# A minibinder against a bacterial four-helix bundle protein

The starting design is a helical minibinder of 65 residues that lays its fourth helix against a bacterial four-helix bundle protein, with helices 2 and 3 adding contacts on the flanks.

Target: MVLRVEDLEIYRMAEELSDIVWDICIKWDYFPKSTTGKQLVRSADSISANLSEGHGRFHFKERINFCYFARGSLEETKVWVAKAKRRNLIPEDHTRLTQLLDELPIKLNAYIKSIRNAYDKNRY

Starting binder: MEEKVEELAKKIEGASDKEIFDALLEFYQSTGLSLEEYVEAMKKARKLFNDSVIDILAGVVELIQ

Backbone model:
């Protein structure tokens, strides 16, 4: 309530990544859209979805697990972006997409550390 | 308050994630603000901080709540 998931920089960046992925994939021909696009959109959308679900959890263990699910979805998104680039579906030098994929893991780890640190301080 | 937040921002510039966490918690404890007032003050001062500070604040708020 006090700090909403929408206030988090990692959430805002994940939502932007989802929008970029959608805008790219929706323009593709049917075959790449229904194969590569389907997987890429799903994995990208899962990043913010998992962050939001974890934010609503009562127990620290569940919250941390959803953070790890988000990190896993980010890694999968990187794989599908790489495939899309090799398939000439995304330009190799898409600047903003590359920035988000490089920066999100770092910021997500900072968020995870902060949640873990809160748990550790509660044990003392 | 604005001056205190600016001093906080200078204090944590270049700090590790753990140092930022601890400084944010100490700041809350020192000001006597309600949690809501504290979070609003930090959100209003977002531009003074690097991008990770609000994400680290999430853990601090979790600890306080």
């Amino acid at each position: 309530m006090v700090l909403r998931v929408e206030d988090l920089e990692i959430y805002r960046m994940a939502e932007e990544l989802s929008d970029i992925v959608w805008d790219i994939c929706i323009k593709w021909d049917y075959f790449p859209k229904s194969t590569t696009g389907k997987q890429l959109v799903r994995s990208a959308d899962s990043i913010s979805a998992n962050l939001s679900e974890g934010h609503g959890r009562f127990h620290f263990k569940e919250r941390i697990n959803f953070c790890y699910f988000a990190r896993g979805s980010l890694e999968e998104t990187k794989v599908w972006v790489a495939k899309a680039k090799r398939r000439n579906l995304i330009p190799e030098d898409h600047t903003r997409l590359t920035q988000l994929l490089d920066e999100l893991p770092i910021k997500l780890n900072a968020y995870i550390k902060s949640i873990r640190n809160a748990y550790d301080k509660n044990r003392y | 308050m604005e001056e205190k937040v600016e001093e906080l921002a200078k204090k944590i510039e270049g700090a590790s994630d753990k140092e930022i966490f601890d400084a944010l918690l100490e700041f809350y404890q020192s000001t006597g603000l309600s949690l809501e007032e504290y979070v609003e003050a930090m959100k209003k001062a977002r531009k003074l901080f690097n991008d990770s500070v609000i994400d680290i604040l999430a853990g601090v708020v979790e600890l306080i709540q």

Binder helix 3 meets the target's N-terminal stretch, from V2 to R12, while helix 2 faces the target's C-terminal helix, from A110 to K121. Helix 4 touches both. All the structures and outcomes here are computed, and none has been measured at the bench. Each step alters the parent, meaning the best design so far, and every change is in the binder.

## Helix 4 and its flanks

The first step is I56→V, shortening a helix 4 side chain that rests on target S114. The predicted effect is negative, and the model no longer places the binder with confidence. Valine is one carbon smaller, so the fit here may depend on isoleucine's reach.

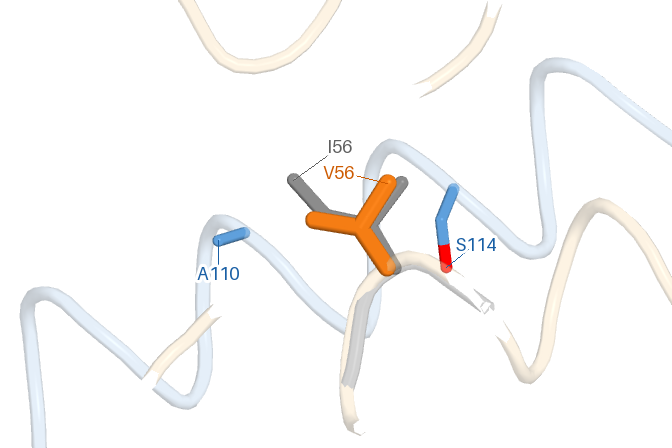
I56→V near target A110 and S114, with the old side chain gray, the new one orange and target residues blue. The close-ups each come from a single predicted structure, whose polar contacts are dashed; some don't hold up in repeat predictions, and the text doesn't count them.

D51→E lengthens a helix 4 acid that forms a salt bridge with target K107. The predicted effect is neutral, and the parent stays. Glutamate keeps the bridge but comes close to target E103, whose like charge may cancel any benefit of the added length.

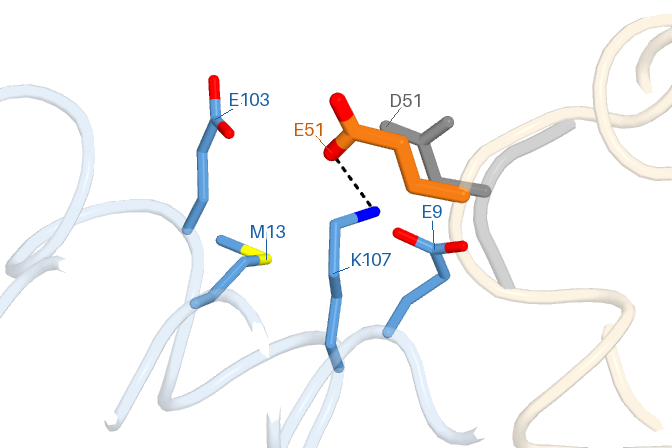
D51→E with target E9, M13, E103 and K107.

On helix 3, K43→H replaces a lysine that pairs with target D7 and lies near target R4. By the model, binding becomes far less likely, with no reliable placement. Histidine is shorter and mostly uncharged, so it probably cannot maintain the salt bridge.

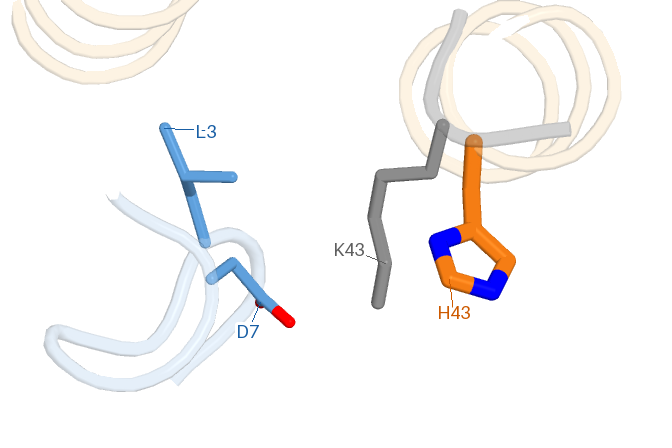
K43→H laid onto the parent's pose, beside target L3 and D7.

F21→I/D22→N/D55→E alters helices 2 and 4 together. Binder F21 lies across target S114, N117, A118 and K121, and binder D22 pairs with that same lysine. Binder D55 hydrogen-bonds to the backbone of target E9 and I10 and leans on target Y111. The predicted effect is strongly negative, and the docking becomes uncertain. Losing the ring, removing a charge or displacing the carboxylate could each be responsible.

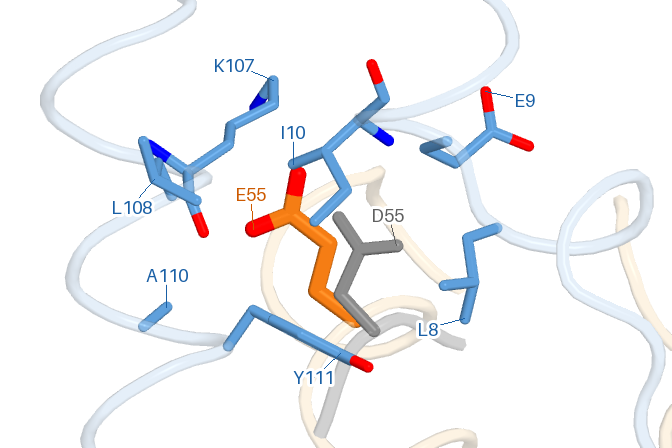
D55→E superimposed on the parent's pose, among target E9, I10, Y111 and their neighbors.

F21→H changes only the ring that covers the target helix from S114 to K121. This variant is much less likely to bind, by the model, which finds no convincing arrangement. A flat ring alone seems insufficient, and phenylalanine's size and hydrophobicity probably matter.

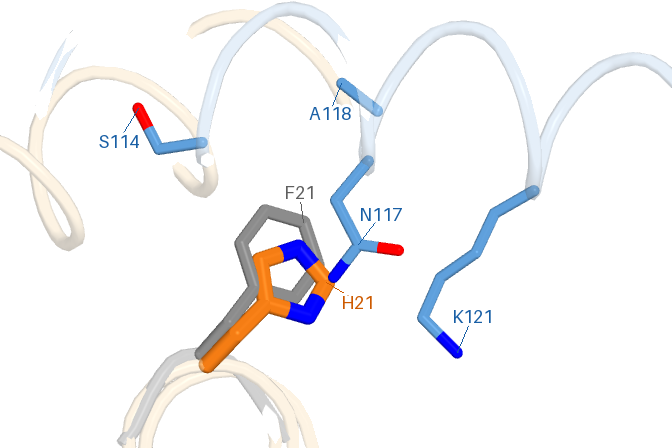
F21→H placed on the parent's pose, against target S114, N117, A118 and K121.

## Along the face of helix 4

G59→F adds a large side chain where the binder's backbone hydrogen-bonds to target S114. The predicted effect is sharply negative, leaving no trustworthy complex. Glycine lets helices approach closely, and a phenyl ring would plausibly hold them apart.

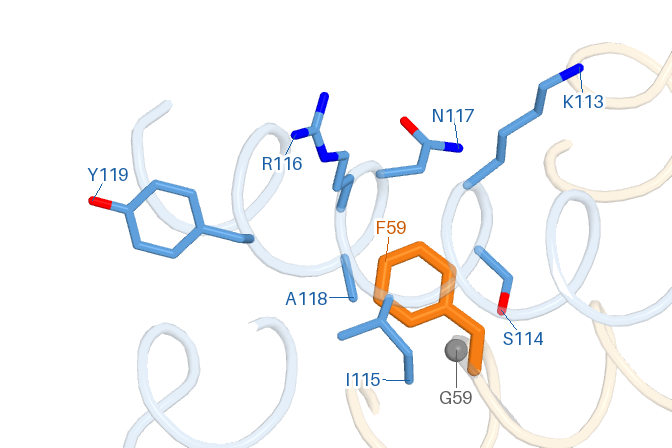
G59→F laid onto the parent's pose, along target K113 through Y119.

E62→D shortens an acid that forms a salt bridge with target R63 and touches target F60 and A118. The model makes binding far less likely and cannot settle on a pose. Since the charge is unchanged, lost reach or aspartate's poorer helix propensity is the likelier cause.

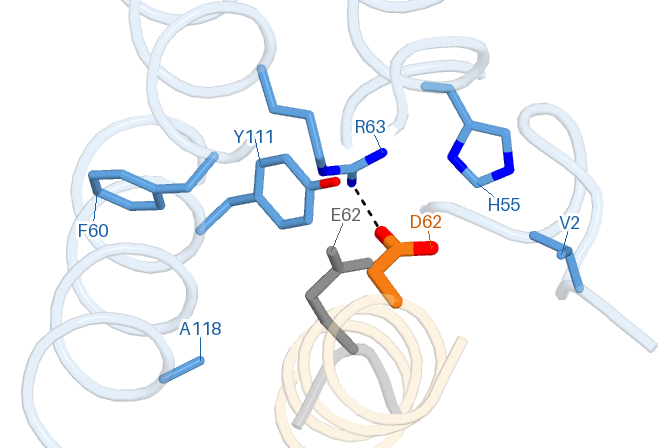
E62→D with target F60, R63, A118 and nearby residues.

I54→A trims a residue that only grazes target L3, D7 and L8. The predicted effect is strongly negative, with no dependable docking. Such light contacts do not explain the loss, though isoleucine may support the binder's own packing.

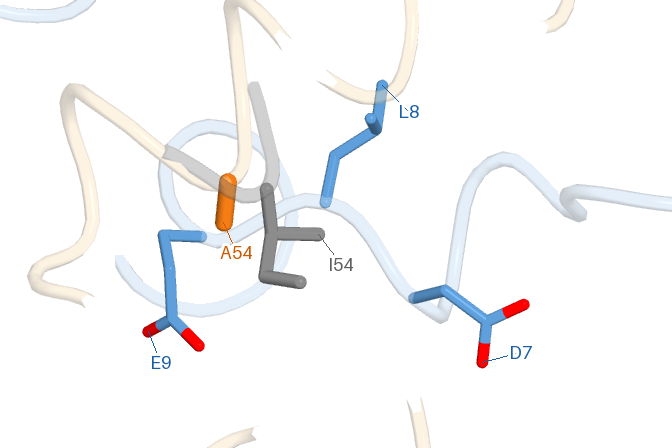
I54→A overlaid on the parent's pose, near target D7, L8 and E9.

F21→P/I54→K/A58→S replaces the ring on the target's C-terminal helix, the isoleucine near target D7 and an alanine against target Y111. Binding is much less likely, by the model, and the binder's position is unresolved. Proline could distort helix 2, and the other changes make nonpolar sites polar, but their effects cannot be separated.

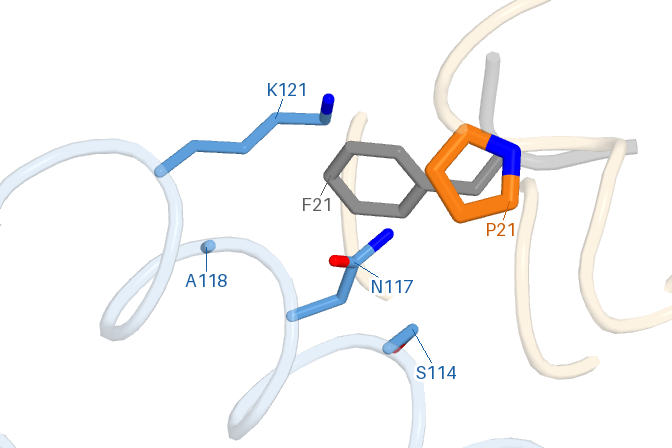
F21→P set on the parent's pose, facing target S114, N117, A118 and K121.

## Around the charged rim

D51→P removes the acid paired with target K107. The predicted effect is positive, and this becomes the parent. Proline rests against target E9. Binder D17 loses its contacts with target A110 and K113, and a backbone hydrogen bond to target S114 passes from binder D55 to I56. The K107 bridge appears dispensable, and proline may suit this spot because it lies at the start of helix 4, where its rigidity is easily accommodated.

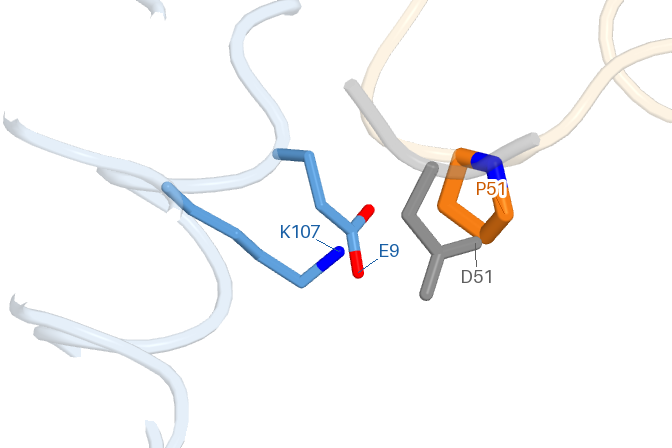
D51→P beside target E9 and K107.

F21→Q puts a flexible amide in place of the ring spanning target S114 to K121. The model rates this less likely to bind. Glutamine only brushes target S114 and N117, and binder I56 and G59 lose their backbone hydrogen bonds to S114, although helix 4 gains contact with target D7 and L8. The ring may help seat the neighboring helix as well as its own.

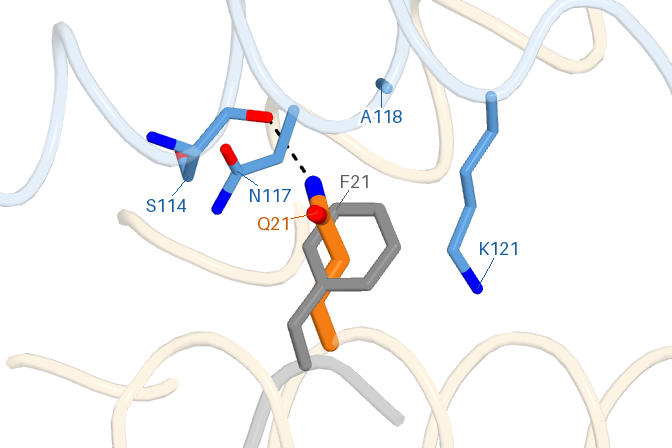
F21→Q with target S114, N117, A118 and K121.

E62→L exchanges the acid that pairs with target R63 and touches target A118 for a hydrophobic residue. Here the predicted effect is positive, and leucine is carried forward. It lies against both target residues, and the S114 backbone bond returns from binder I56 to D55. Taken with the aspartate result, this suggests that packing and helix stability matter more here than charge.

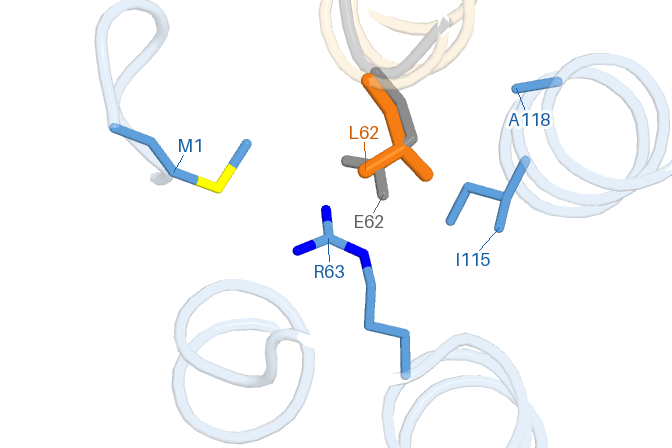
E62→L among target M1, R63, I115 and A118.

R46→F replaces a helix 3 arginine that bonds to the backbone of target D7 and pairs with target E9, while pressing against target R12. By the model, the variant is more likely to bind, and it becomes the parent. Phenylalanine makes no consistent target contact. Instead, binder K47 pairs with target D7, though near R12, and binder S52 trades a hydrogen bond to target K107 for a backbone bond to E9. Binder D55 loses its bond to target S114, and I56 its packing there. The gain may come from separating the two arginines and letting the neighbors resettle.

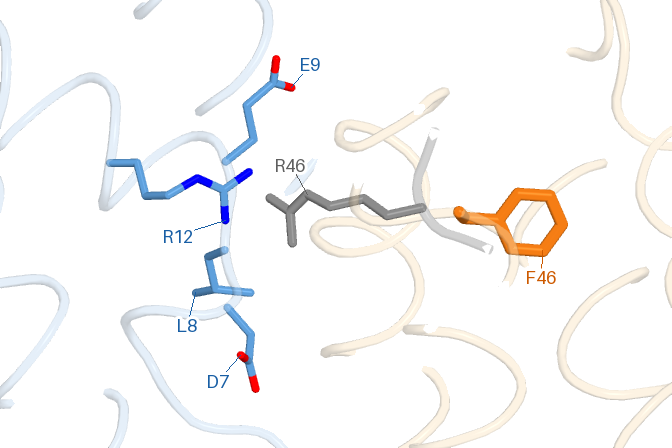
R46→F near target D7, L8, E9 and R12.

## The target's C-terminal helix and N-terminal stretch

F21→M substitutes a flexible hydrophobic chain for the ring on target S114, N117, A118 and K121. The predicted effect is negative. Methionine retains only N117 and A118, and binder I56 loses its backbone bond to S114. Hydrophobicity without the ring's breadth seems to fall short.

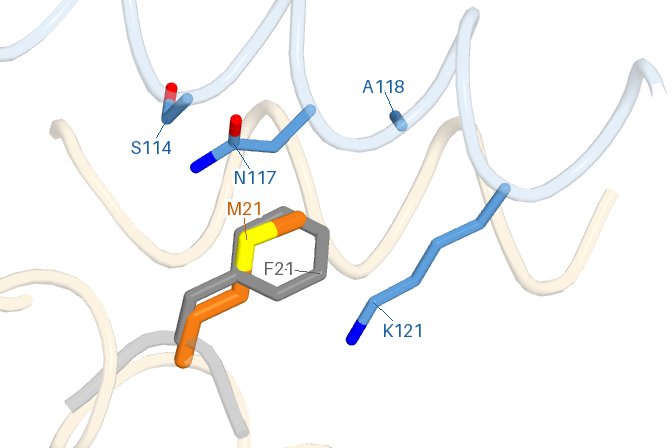
F21→M against target S114, N117, A118 and K121.

In E36→L/P51→G/L63→I, the original glutamate touches target V2, the proline target E9, and the leucine target A118, K121 and N122. Binding comes out far less likely in the model. Binder L36 and G51 scarcely reach their partners, and I63 loses N122. Thinner packing or a looser start to helix 4 could contribute, but no change is isolated.

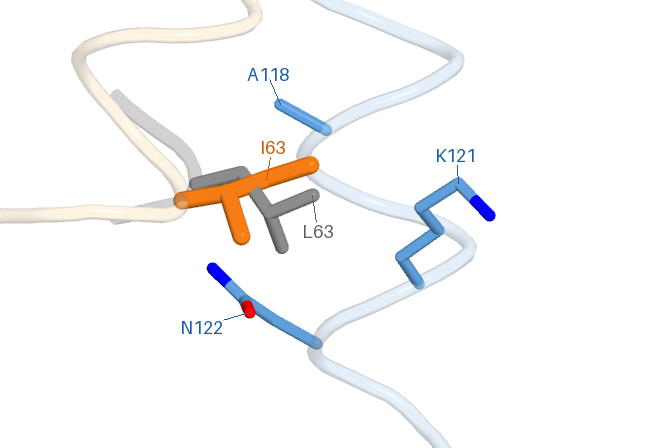
L63→I beside target A118, K121 and N122.

D17→W/L35→I/S52→H changes an aspartate now only skimming target A110 and K113, a leucine on target V2, and a serine whose backbone bonds to target E9. The predicted effect is positive, and all three enter the parent. Tryptophan spreads over target K113, S114 and N117, while binder I35 and H52 keep their predecessors' contacts. Binder K18 and I56 gain packing on the same target helix, though binder D22 loses its bridge to K121 and L63 its contact with N122. The broad indole is a plausible source of the gain, but the credit belongs to the set.

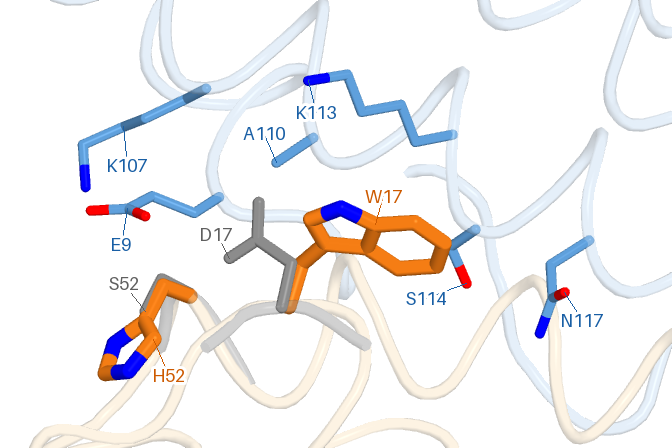
D17→W and S52→H with target E9, K107, A110, K113, S114 and N117.

W17→A/F21→H/D55→Y replaces both rings on the target's C-terminal helix, along with the acid that holds the backbone of target E9 and I10. The predicted effect is heavily negative, and no clear pose emerges. F21→H was already damaging alone in an earlier parent. Removing the indole and crowding the aspartate's site may add to that.

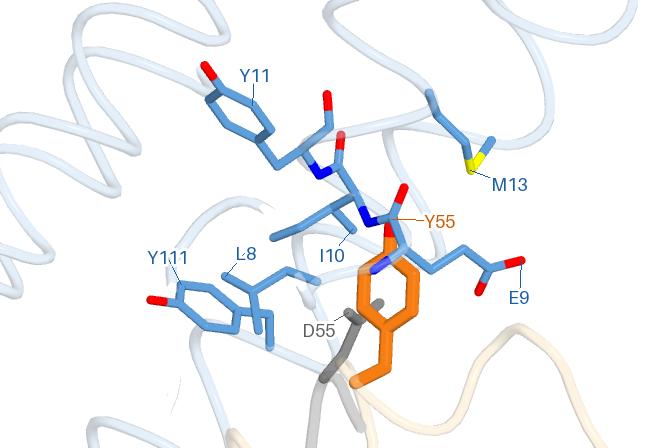
D55→Y laid onto the parent's pose, near target E9, I10, Y111 and their neighbors.

G59→L puts a branched side chain where the binder's backbone bonds to target S114. The model finds this much less likely to bind. Leucine contacts target Y111, S114 and I115, and some contacts form elsewhere, but on helix 2, W17, K18 and F21 lose their packing against target K113, N117 and S114, respectively. As with phenylalanine, bulk here probably prevents the surrounding surfaces from closing.

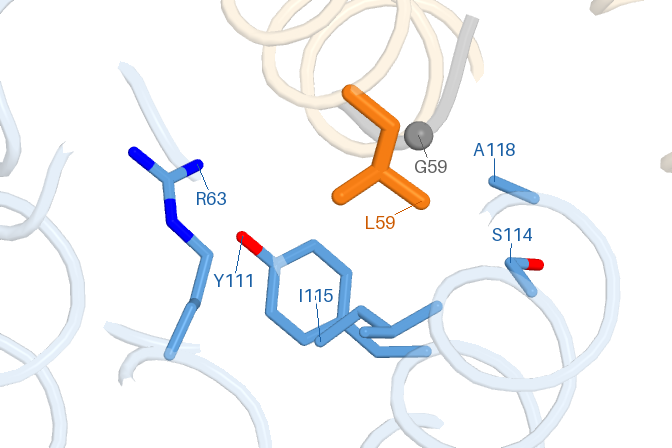
G59→L among target R63, Y111, S114, I115 and A118.

## The whole interface

The best design carries D17→W/L35→I/R46→F/D51→P/S52→H/E62→L and, by the model, is far more likely to bind than the starting design, with a confidently predicted interface.

Final binder: MEEKVEELAKKIEGASWKEIFDALLEFYQSTGLSIEEYVEAMKKAFKLFNPHVIDILAGVVLLIQ

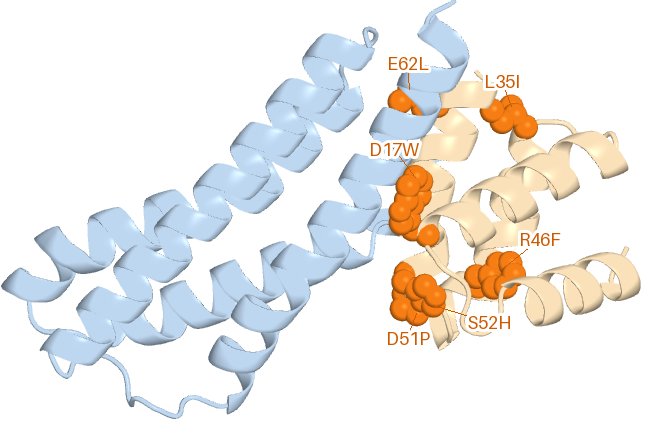
The final complex, with the target pale blue, the binder pale orange and side chains that differ from the start as orange spheres.

Against this target, the predictions favor a closely seated helix 4, with glycine at binder position 59, isoleucines at 54 and 56, proline at 51 and leucine at 62. Binder D55 holds the backbone of target E9 and I10, although it was never changed alone. Along the target's C-terminal helix they favor broad hydrophobic rings: binder F21 outperforms every replacement tried, and W17 belongs to a favorable combination.

Charge is favored selectively. Binder K43 opposite target D7 appears worth keeping, whereas the salt bridges from binder positions 46, 51 and 62 can be given up. The predictions argue against bulk at binder position 59, shorter side chains at 54, 56 or 62, polar or flexible substitutes for F21, and an arginine at 46 crowding target R12.